# Binder edits at a helix and strand site on a Gallaecimonas surface antigen domain-containing protein

Target sequence: MQPKTMTPQNQAICAQSLALTKALQRLASQGVQILAAETGNTRPVITVLRPGKKLACEAVSVSCRANGRLTNKKVARYGGCLVQWQEERA

Starting minibinder, 74 residues: SRNRFDFPLIAKHPEKMAEFLMKYLEKKGGEEPELRKQLEENRDDPLVLMQIMIQLAHKYPDFQKKNRKFMREL

The predicted pose of the binder on its target:
């Protein structure tokens, strides 16, 4: 039983931790190669090498800056988390 | 604060990671009996090890600093 005095922020972080744990297990069971997990964002973020077909169909493209380079990545929702992967440059 | 858990690095050294986590849990005494059991049953499973790390980082503020130091030295 969760203590009544836990802040809403801490309750949300606990729920995100559970969602992340479940998402990681499901992705691993599907054979998806997990590269990293990140917490502390609005939603947990899982970085994978290559998505399954379903995730690829639901993805949106995001341009981001890393080490002075512009890179493209794909992001999809998955079980209360975000799953991301890098896309080859054109 | 944001935390990043690098799975390939954990997967390279699962026994070292399990040893680090066991030592950390020993310092907490009997406070995490379920995590200790999970760790003991899954010492060679890097996904389970990462999941334990995520839970500890959430619950114990001092874990994040110790884990970052440990991970850098791997």
């Amino acid at each position: 039983m969760q203590p009544k005095t836990m802040t809403p922020q801490n309750q949300a972080i606990c729920a995100q931790s559970l969602a992340l744990t479940k998402a990681l297990q499901r992705l691993a069971s599907q054979g998806v190669q997990i590269l990293a997990a990140e917490t502390g964002n609005t939603r947990p973020v899982i970085t994978v090498l290559r998505p399954g077909k379903k995730l690829a169909c639901e993805a949106v493209s995001v341009s981001c800056r890393a080490n002075g380079r512009l890179t493209n990545k794909k992001v999809a929702r998955y079980g209360g988390c975000l799953v991301q992967w890098q896309e080859e440059r054109a | 604060s944001r935390n990043r858990f690098d799975f390939p690095l954990i997967a390279k050294h699962p026994e070292k990671m399990a040893e680090f986590l066991m030592k950390y849990l020993e310092k907490k005494g009997g406070e995490e009996p379920e995590l200790r059991k999970q760790l003991e049953e899954n010492r060679d499973d890097p996904l389970v090890l990462m999941q334990i790390m995520i839970q500890l980082a959430h619950k114990y503020p001092d874990f994040q600093k110790k884990n970052r130091k440990f991970m850098r030295e791997l």

The site on the target, a surface antigen domain-containing protein from Gallaecimonas, comprised a strand (L35 to T39), its flanking loops and a helical face that included I13, L20, T21 and L24. The binder's short strand, residues 3 to 5, paired with the target strand, while its fourth helix lay against the helical face. All structures and binding effects described here were calculated, and none was measured.

## 1. N3->T and F5->L

Binder N3 and F5 formed backbone hydrogen bonds with target T39 and A37, respectively, and N3 also bonded to T39 through a side chain. Replacing both gave much weaker predicted binding than the starting design, with no reliable binding arrangement. Strand pairing may have suffered, but neither edit could be singled out.

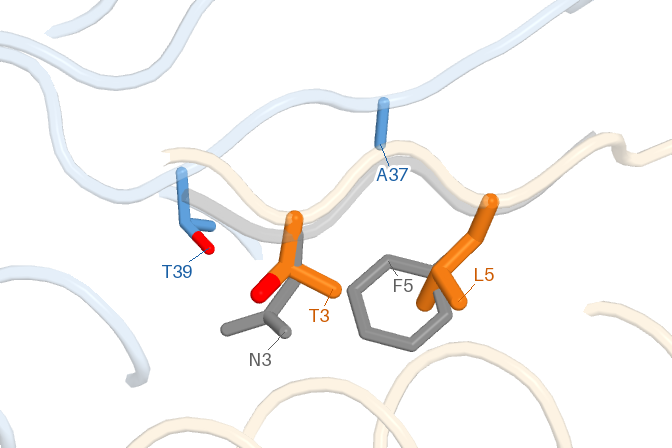
N3->T and F5->L near target A37 and T39, with old side chains gray, new ones orange and target residues blue. Here and below, any dashes link polar atoms that lie close in one sampled model; the text counts only contacts that most of the models share.

## 2. R4->Q and F5->Q

Binder R4 lay against target A36 and E38, forming a salt bridge with the latter, and F5 paired with A37. The double glutamine mutant was strongly disfavored by the calculation and could not be placed confidently. Losing the positive charge, the aromatic ring or both could account for this.

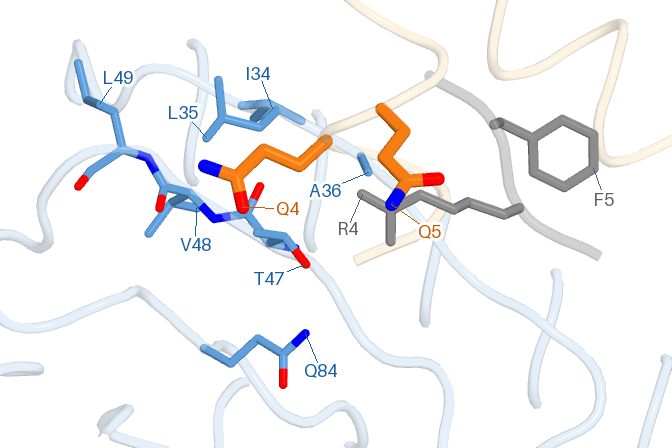
R4->Q and F5->Q laid onto the earlier pose, near target I34, L35 and A36.

## 3. R4->L

Here only binder R4, the salt-bridge partner of target E38, was changed. The mutant was predicted to bind far worse, and its position was uncertain. Leucine offers nonpolar surface but cannot pair with a carboxylate, suggesting that packing was no substitute for charge.

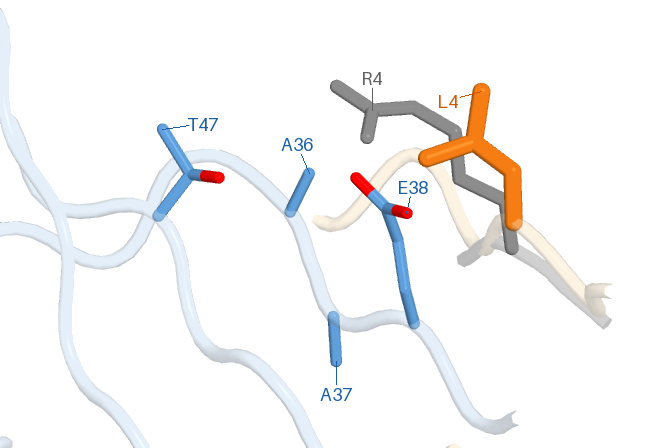
R4->L beside target A36, A37 and E38.

## 4. R2->H and N3->Q

Binder R2 rested on the target loop at G40 and N41, while N3 hydrogen-bonded to T39. This mutant was predicted to bind better and became the current lead.

H2 packed against target E38 and hydrogen-bonded to it, and Q3 kept only the backbone bond to T39. Binder H58 shifted its contact from target C14 to T39, and M50 lost target A37. An additional polar partner for E38 may have helped, although the edits were not tested separately.

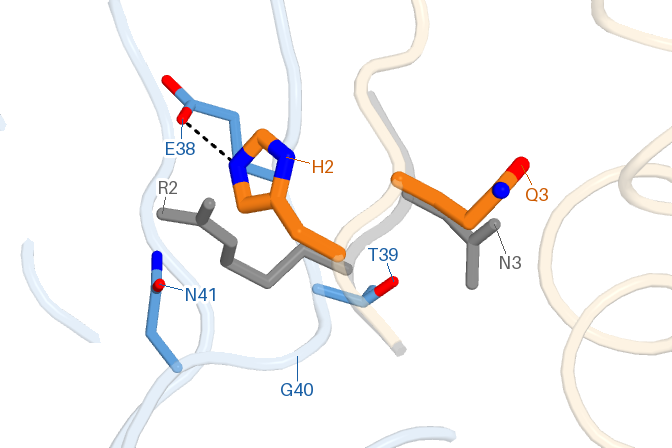
R2->H and N3->Q with target E38, T39, G40 and N41.

## 5. F7->N

Binder F7, in the first helix, packed against target I34 and L35 and shared a backbone hydrogen bond with L35. With asparagine there, predicted binding was far weaker than for the current lead, and no dependable complex emerged. A small polar amide was probably a poor cover for these aliphatic side chains.

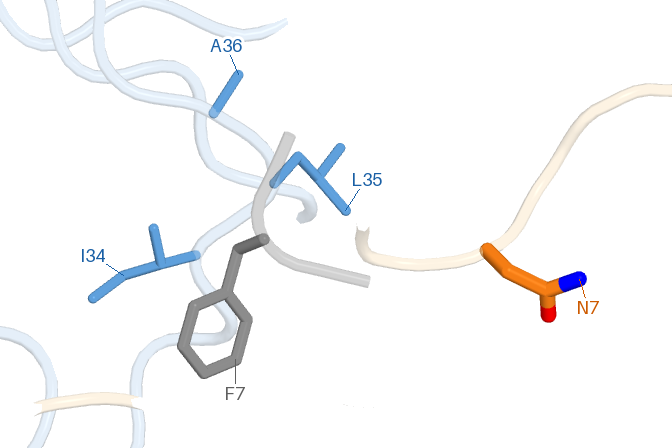
F7->N laid onto the earlier pose, beside target I34, L35 and A36.

## 6. Q3->H

Binder Q3 met target T39 through the backbone. The calculation disfavored histidine at this position. The backbone bond survived, while binder F7 lost its packing on target L35 and M50 regained target A37. The ring may have shifted the fit, but the local contacts offered no clear explanation.

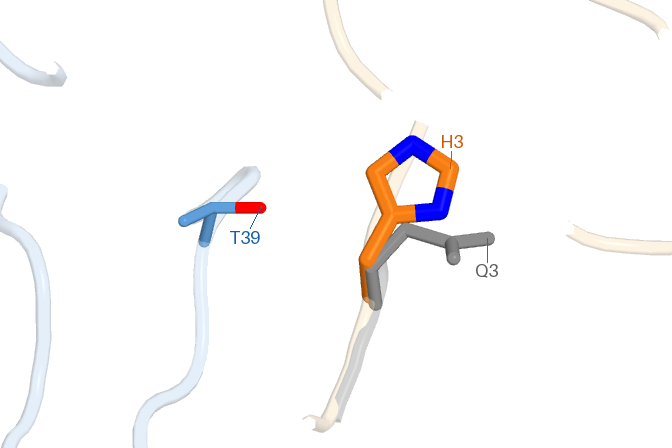
Q3->H next to target T39.

## 7. R4->N

In the current lead, binder R4 still packed on target E38 and formed the salt bridge. The asparagine mutant was predicted to bind much more weakly and lacked a trustworthy placement. Since neither a polar amide nor leucine replaced arginine, its charge and reach probably mattered.

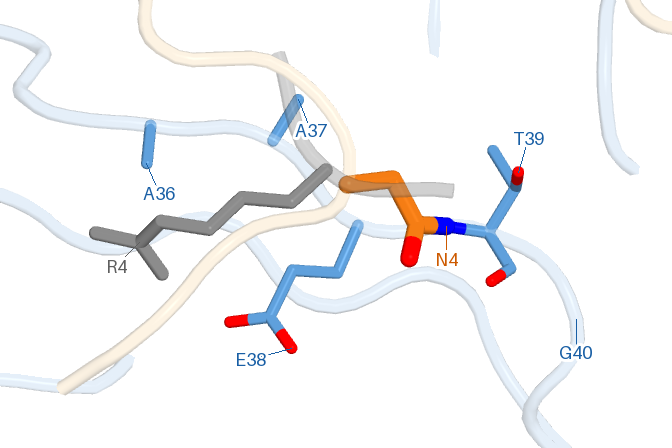
R4->N laid onto the earlier pose, along target A36 to G40.

## 8. F7->V

Valine replaced the binder ring that covered target I34 and L35. Predicted binding was weaker, though the loss was smaller than with asparagine.

V7 retained the packing and the backbone bond. However, binder Q51 lost its packing on target T21 and its hydrogen bond to that residue's backbone, H58 left target T39, and M50 picked up target A37. The smaller hydrophobic group may have seated the binder differently, loosening the fourth helix.

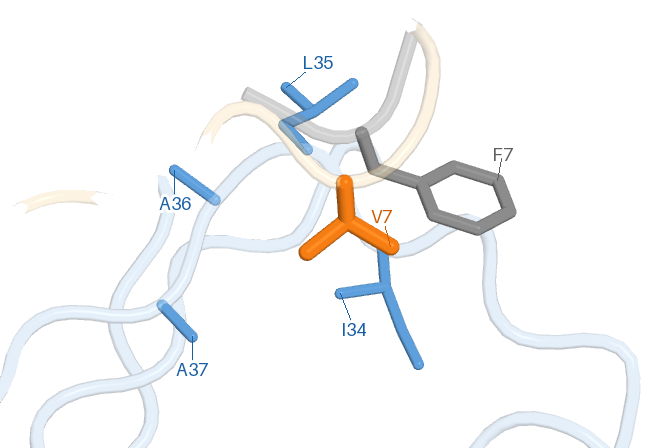
F7->V against target I34, L35, A36 and A37.

## 9. F5->R

Binder F5, whose backbone paired with target A37, became arginine. The calculation strongly disfavored this mutant and found no convincing complex. Arginine can make the same backbone bond, so the likelier problem was a charged, flexible side chain in a place suited to a nonpolar ring.

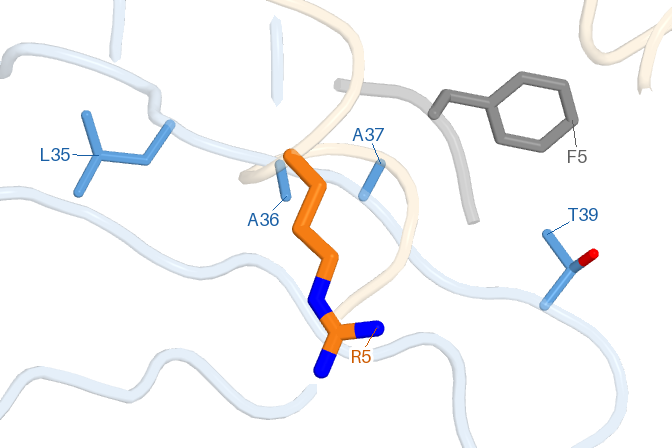
F5->R laid onto the earlier pose, near target L35, A36, A37 and T39.

## 10. F7->W and Q55->K

Binder F7 covered target I34 and L35, whereas Q55, in the fourth helix, only grazed target S17. Together, the edits were predicted to bind far worse, leaving the binder's position unresolved. Tryptophan may have been too bulky, but the added lysine charge could equally have been responsible.

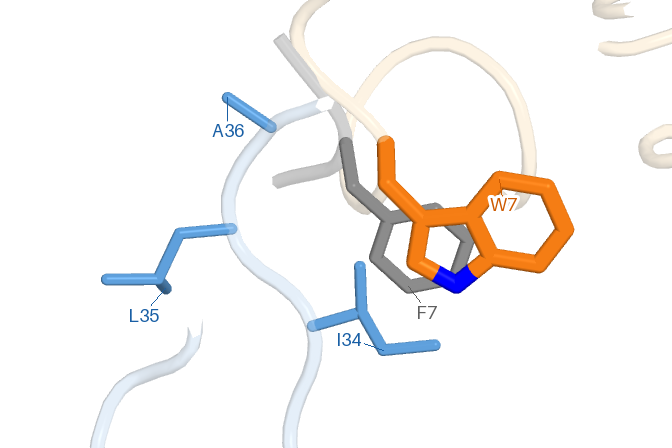
F7->W beside target I34, L35 and A36.

## 11. H58->A

Binder H58, in the fourth helix, lay against target I13, S17 and T39. The alanine mutant was predicted to bind much more tightly and became the current lead.

A58 made only glancing contact with I13 and S17, but binder I54 now packed on target S17, and F5 on target A37. Histidine had probably acted as a spacer, and removing its ring let both helix and strand settle closer. A side chain that touches the target can therefore still be an obstacle.

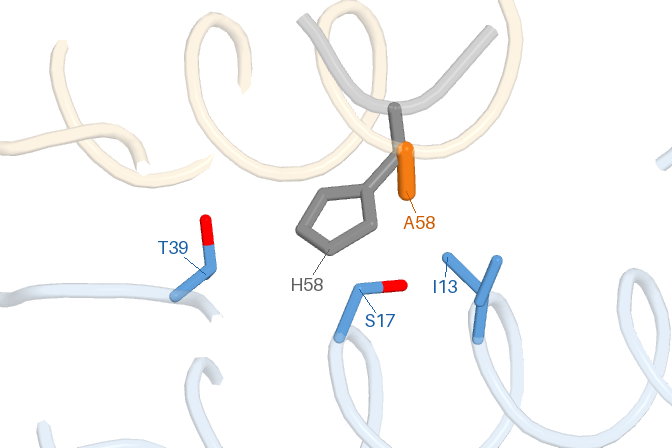
H58->A facing target I13, S17 and T39.

## 12. F7->L and Q51->M

Binder F7 packed on target I34 and L35, and Q51 touched target T21 and hydrogen-bonded to its backbone. Predicted binding was essentially unchanged by the pair, so the current lead was retained.

L7 preserved the contacts of F7. M51 gave up the hydrogen bond but spread across target T21, L24 and Q25, while contact with target A37 passed from binder F5 to M50. Broader packing may have offset the lost bond, and opposing effects of the two edits could not be excluded.

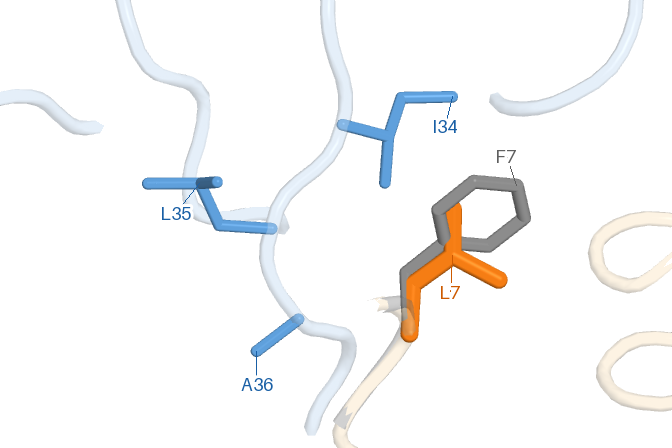
F7->L beside target I34, L35 and A36.

## 13. P61->G

Binder P61, in the fifth helix, had no lasting contact with the target. The glycine mutant was predicted to bind about as well as the current lead and was not carried forward. G61 also stayed clear of the target, so any added flexibility apparently mattered little.

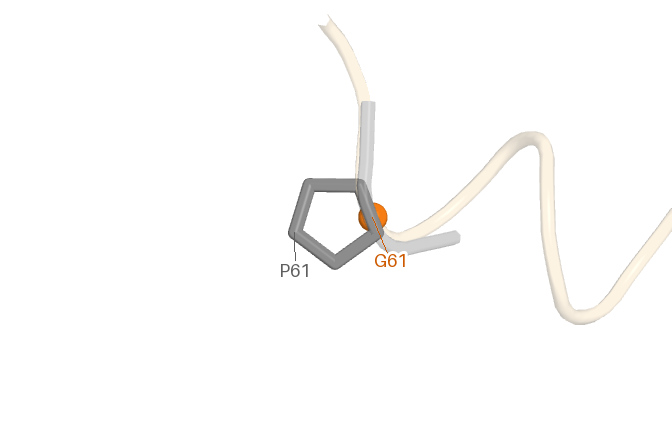
P61->G, with no target residue near enough to be drawn.

## 14. Q3->P and F5->H

Binder Q3 and F5 paired with target T39 and A37, and F5 now also packed on A37. Predicted binding became far weaker, with no well-defined arrangement. Proline lacks the backbone NH used in strand pairing, and histidine is more polar than phenylalanine, so either edit could have been at fault.

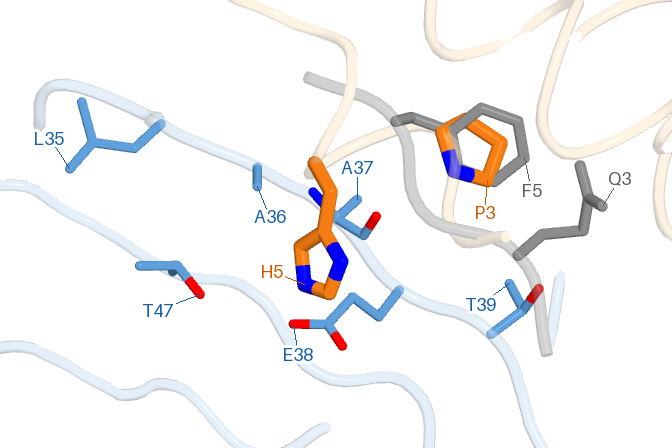
Q3->P and F5->H laid onto the earlier pose, along target L35 to T39.

## 15. F5->L

This time leucine replaced binder F5, which bonded to and packed on target A37, without an accompanying edit. The mutant was predicted to bind worse.

L5 kept the backbone bond but lost the packing. New contacts of binder R4, L47 and M50 with target A36, L24 and A37, respectively, did not compensate. Leucine's hydrophobicity probably explained the milder loss than with arginine, while the larger, flat phenyl ring seemed to fit best.

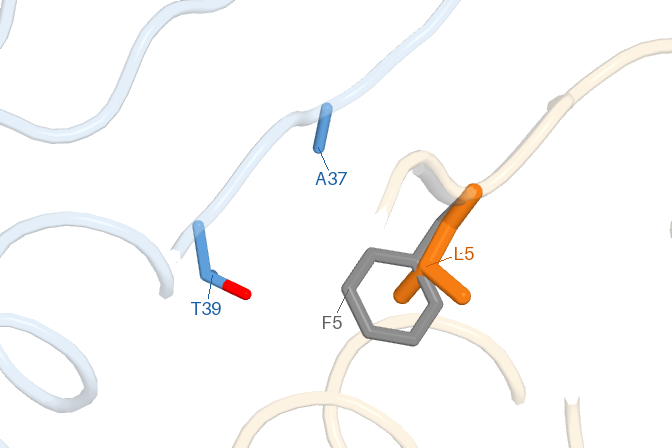
F5->L near target A37 and T39.

## 16. Y24->F and A57->S

Neither binder Y24, in the second helix, nor A57, in the fourth, consistently touched the target. The calculation showed no real preference between this mutant and the current lead, which stayed in place. Both new residues remained out of contact, probably leaving the interface undisturbed.

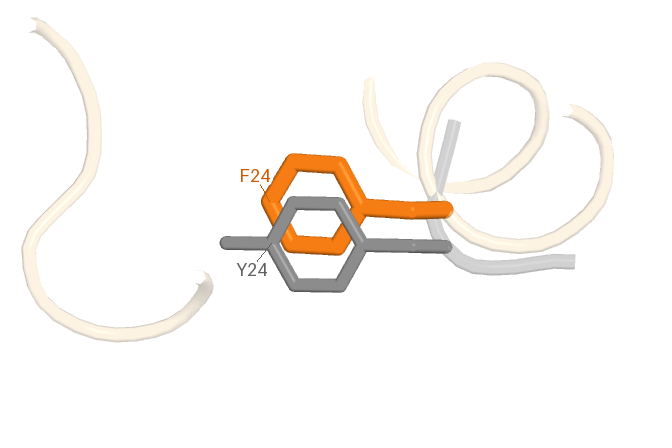
Y24->F, with no target residue within drawing range.

## 17. K28->M and D62->E

Binder K28, in the second helix, and D62, in the fifth, also lacked persistent target contacts. Predicted binding stayed about the same, and the edits were not kept. Neither replacement engaged the target, which likely explained the indifference.

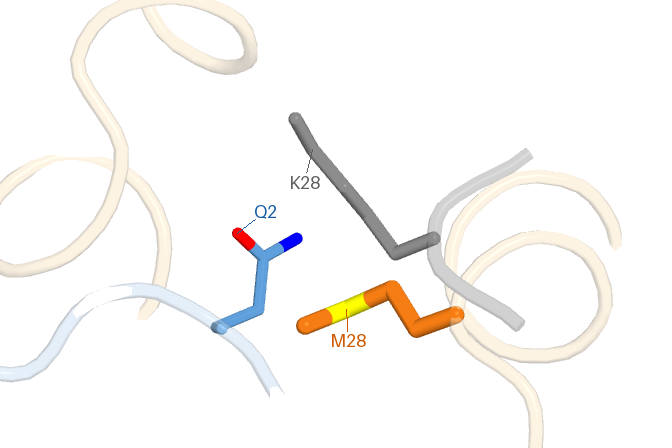
K28->M with target Q2.

## What the predictions favored

The best design was the lead from mutant 11, carrying R2->H, N3->Q and H58->A. It was predicted to bind far better than the starting design, with a confidently modelled interface.

Final sequence: SHQRFDFPLIAKHPEKMAEFLMKYLEKKGGEEPELRKQLEENRDDPLVLMQIMIQLAAKYPDFQKKNRKFMREL

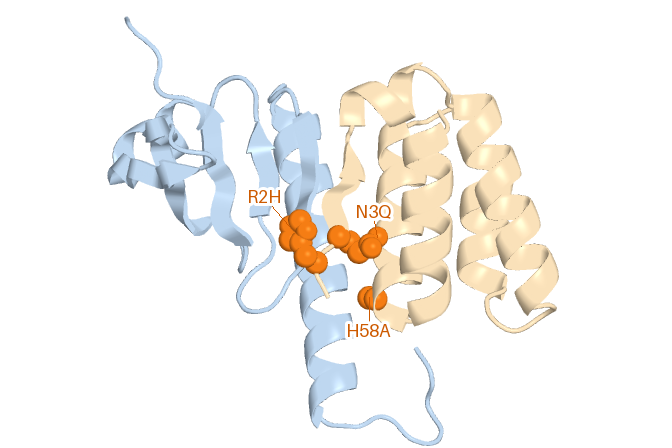
The final complex, with the target pale blue, the binder pale orange and the changed side chains as orange spheres.

Along the target strand, the predictions favored backbone pairing of binder positions 3, 5 and 7 with T39, A37 and L35. Target E38 was best served by arginine at binder position 4, with histidine at 2 as an additional partner, introduced together with glutamine at 3. Position 5 favored phenylalanine. Position 7 needed a sizeable hydrophobic group over target I34 and L35: phenylalanine, or possibly leucine, which was tested only alongside methionine at 51.

On the helical face, the favored design placed binder L47, M50, Q51 and I54 against target Q25, L24, T21 and S17/L20, respectively, with a small residue at 58 apparently allowing close approach. The calculations argued against neutral replacements at 4, polar or smaller side chains at 5 and 7, and histidine at 3 or 58. Proline at 3 and tryptophan at 7 were also suspect, though each was seen only in a double mutant.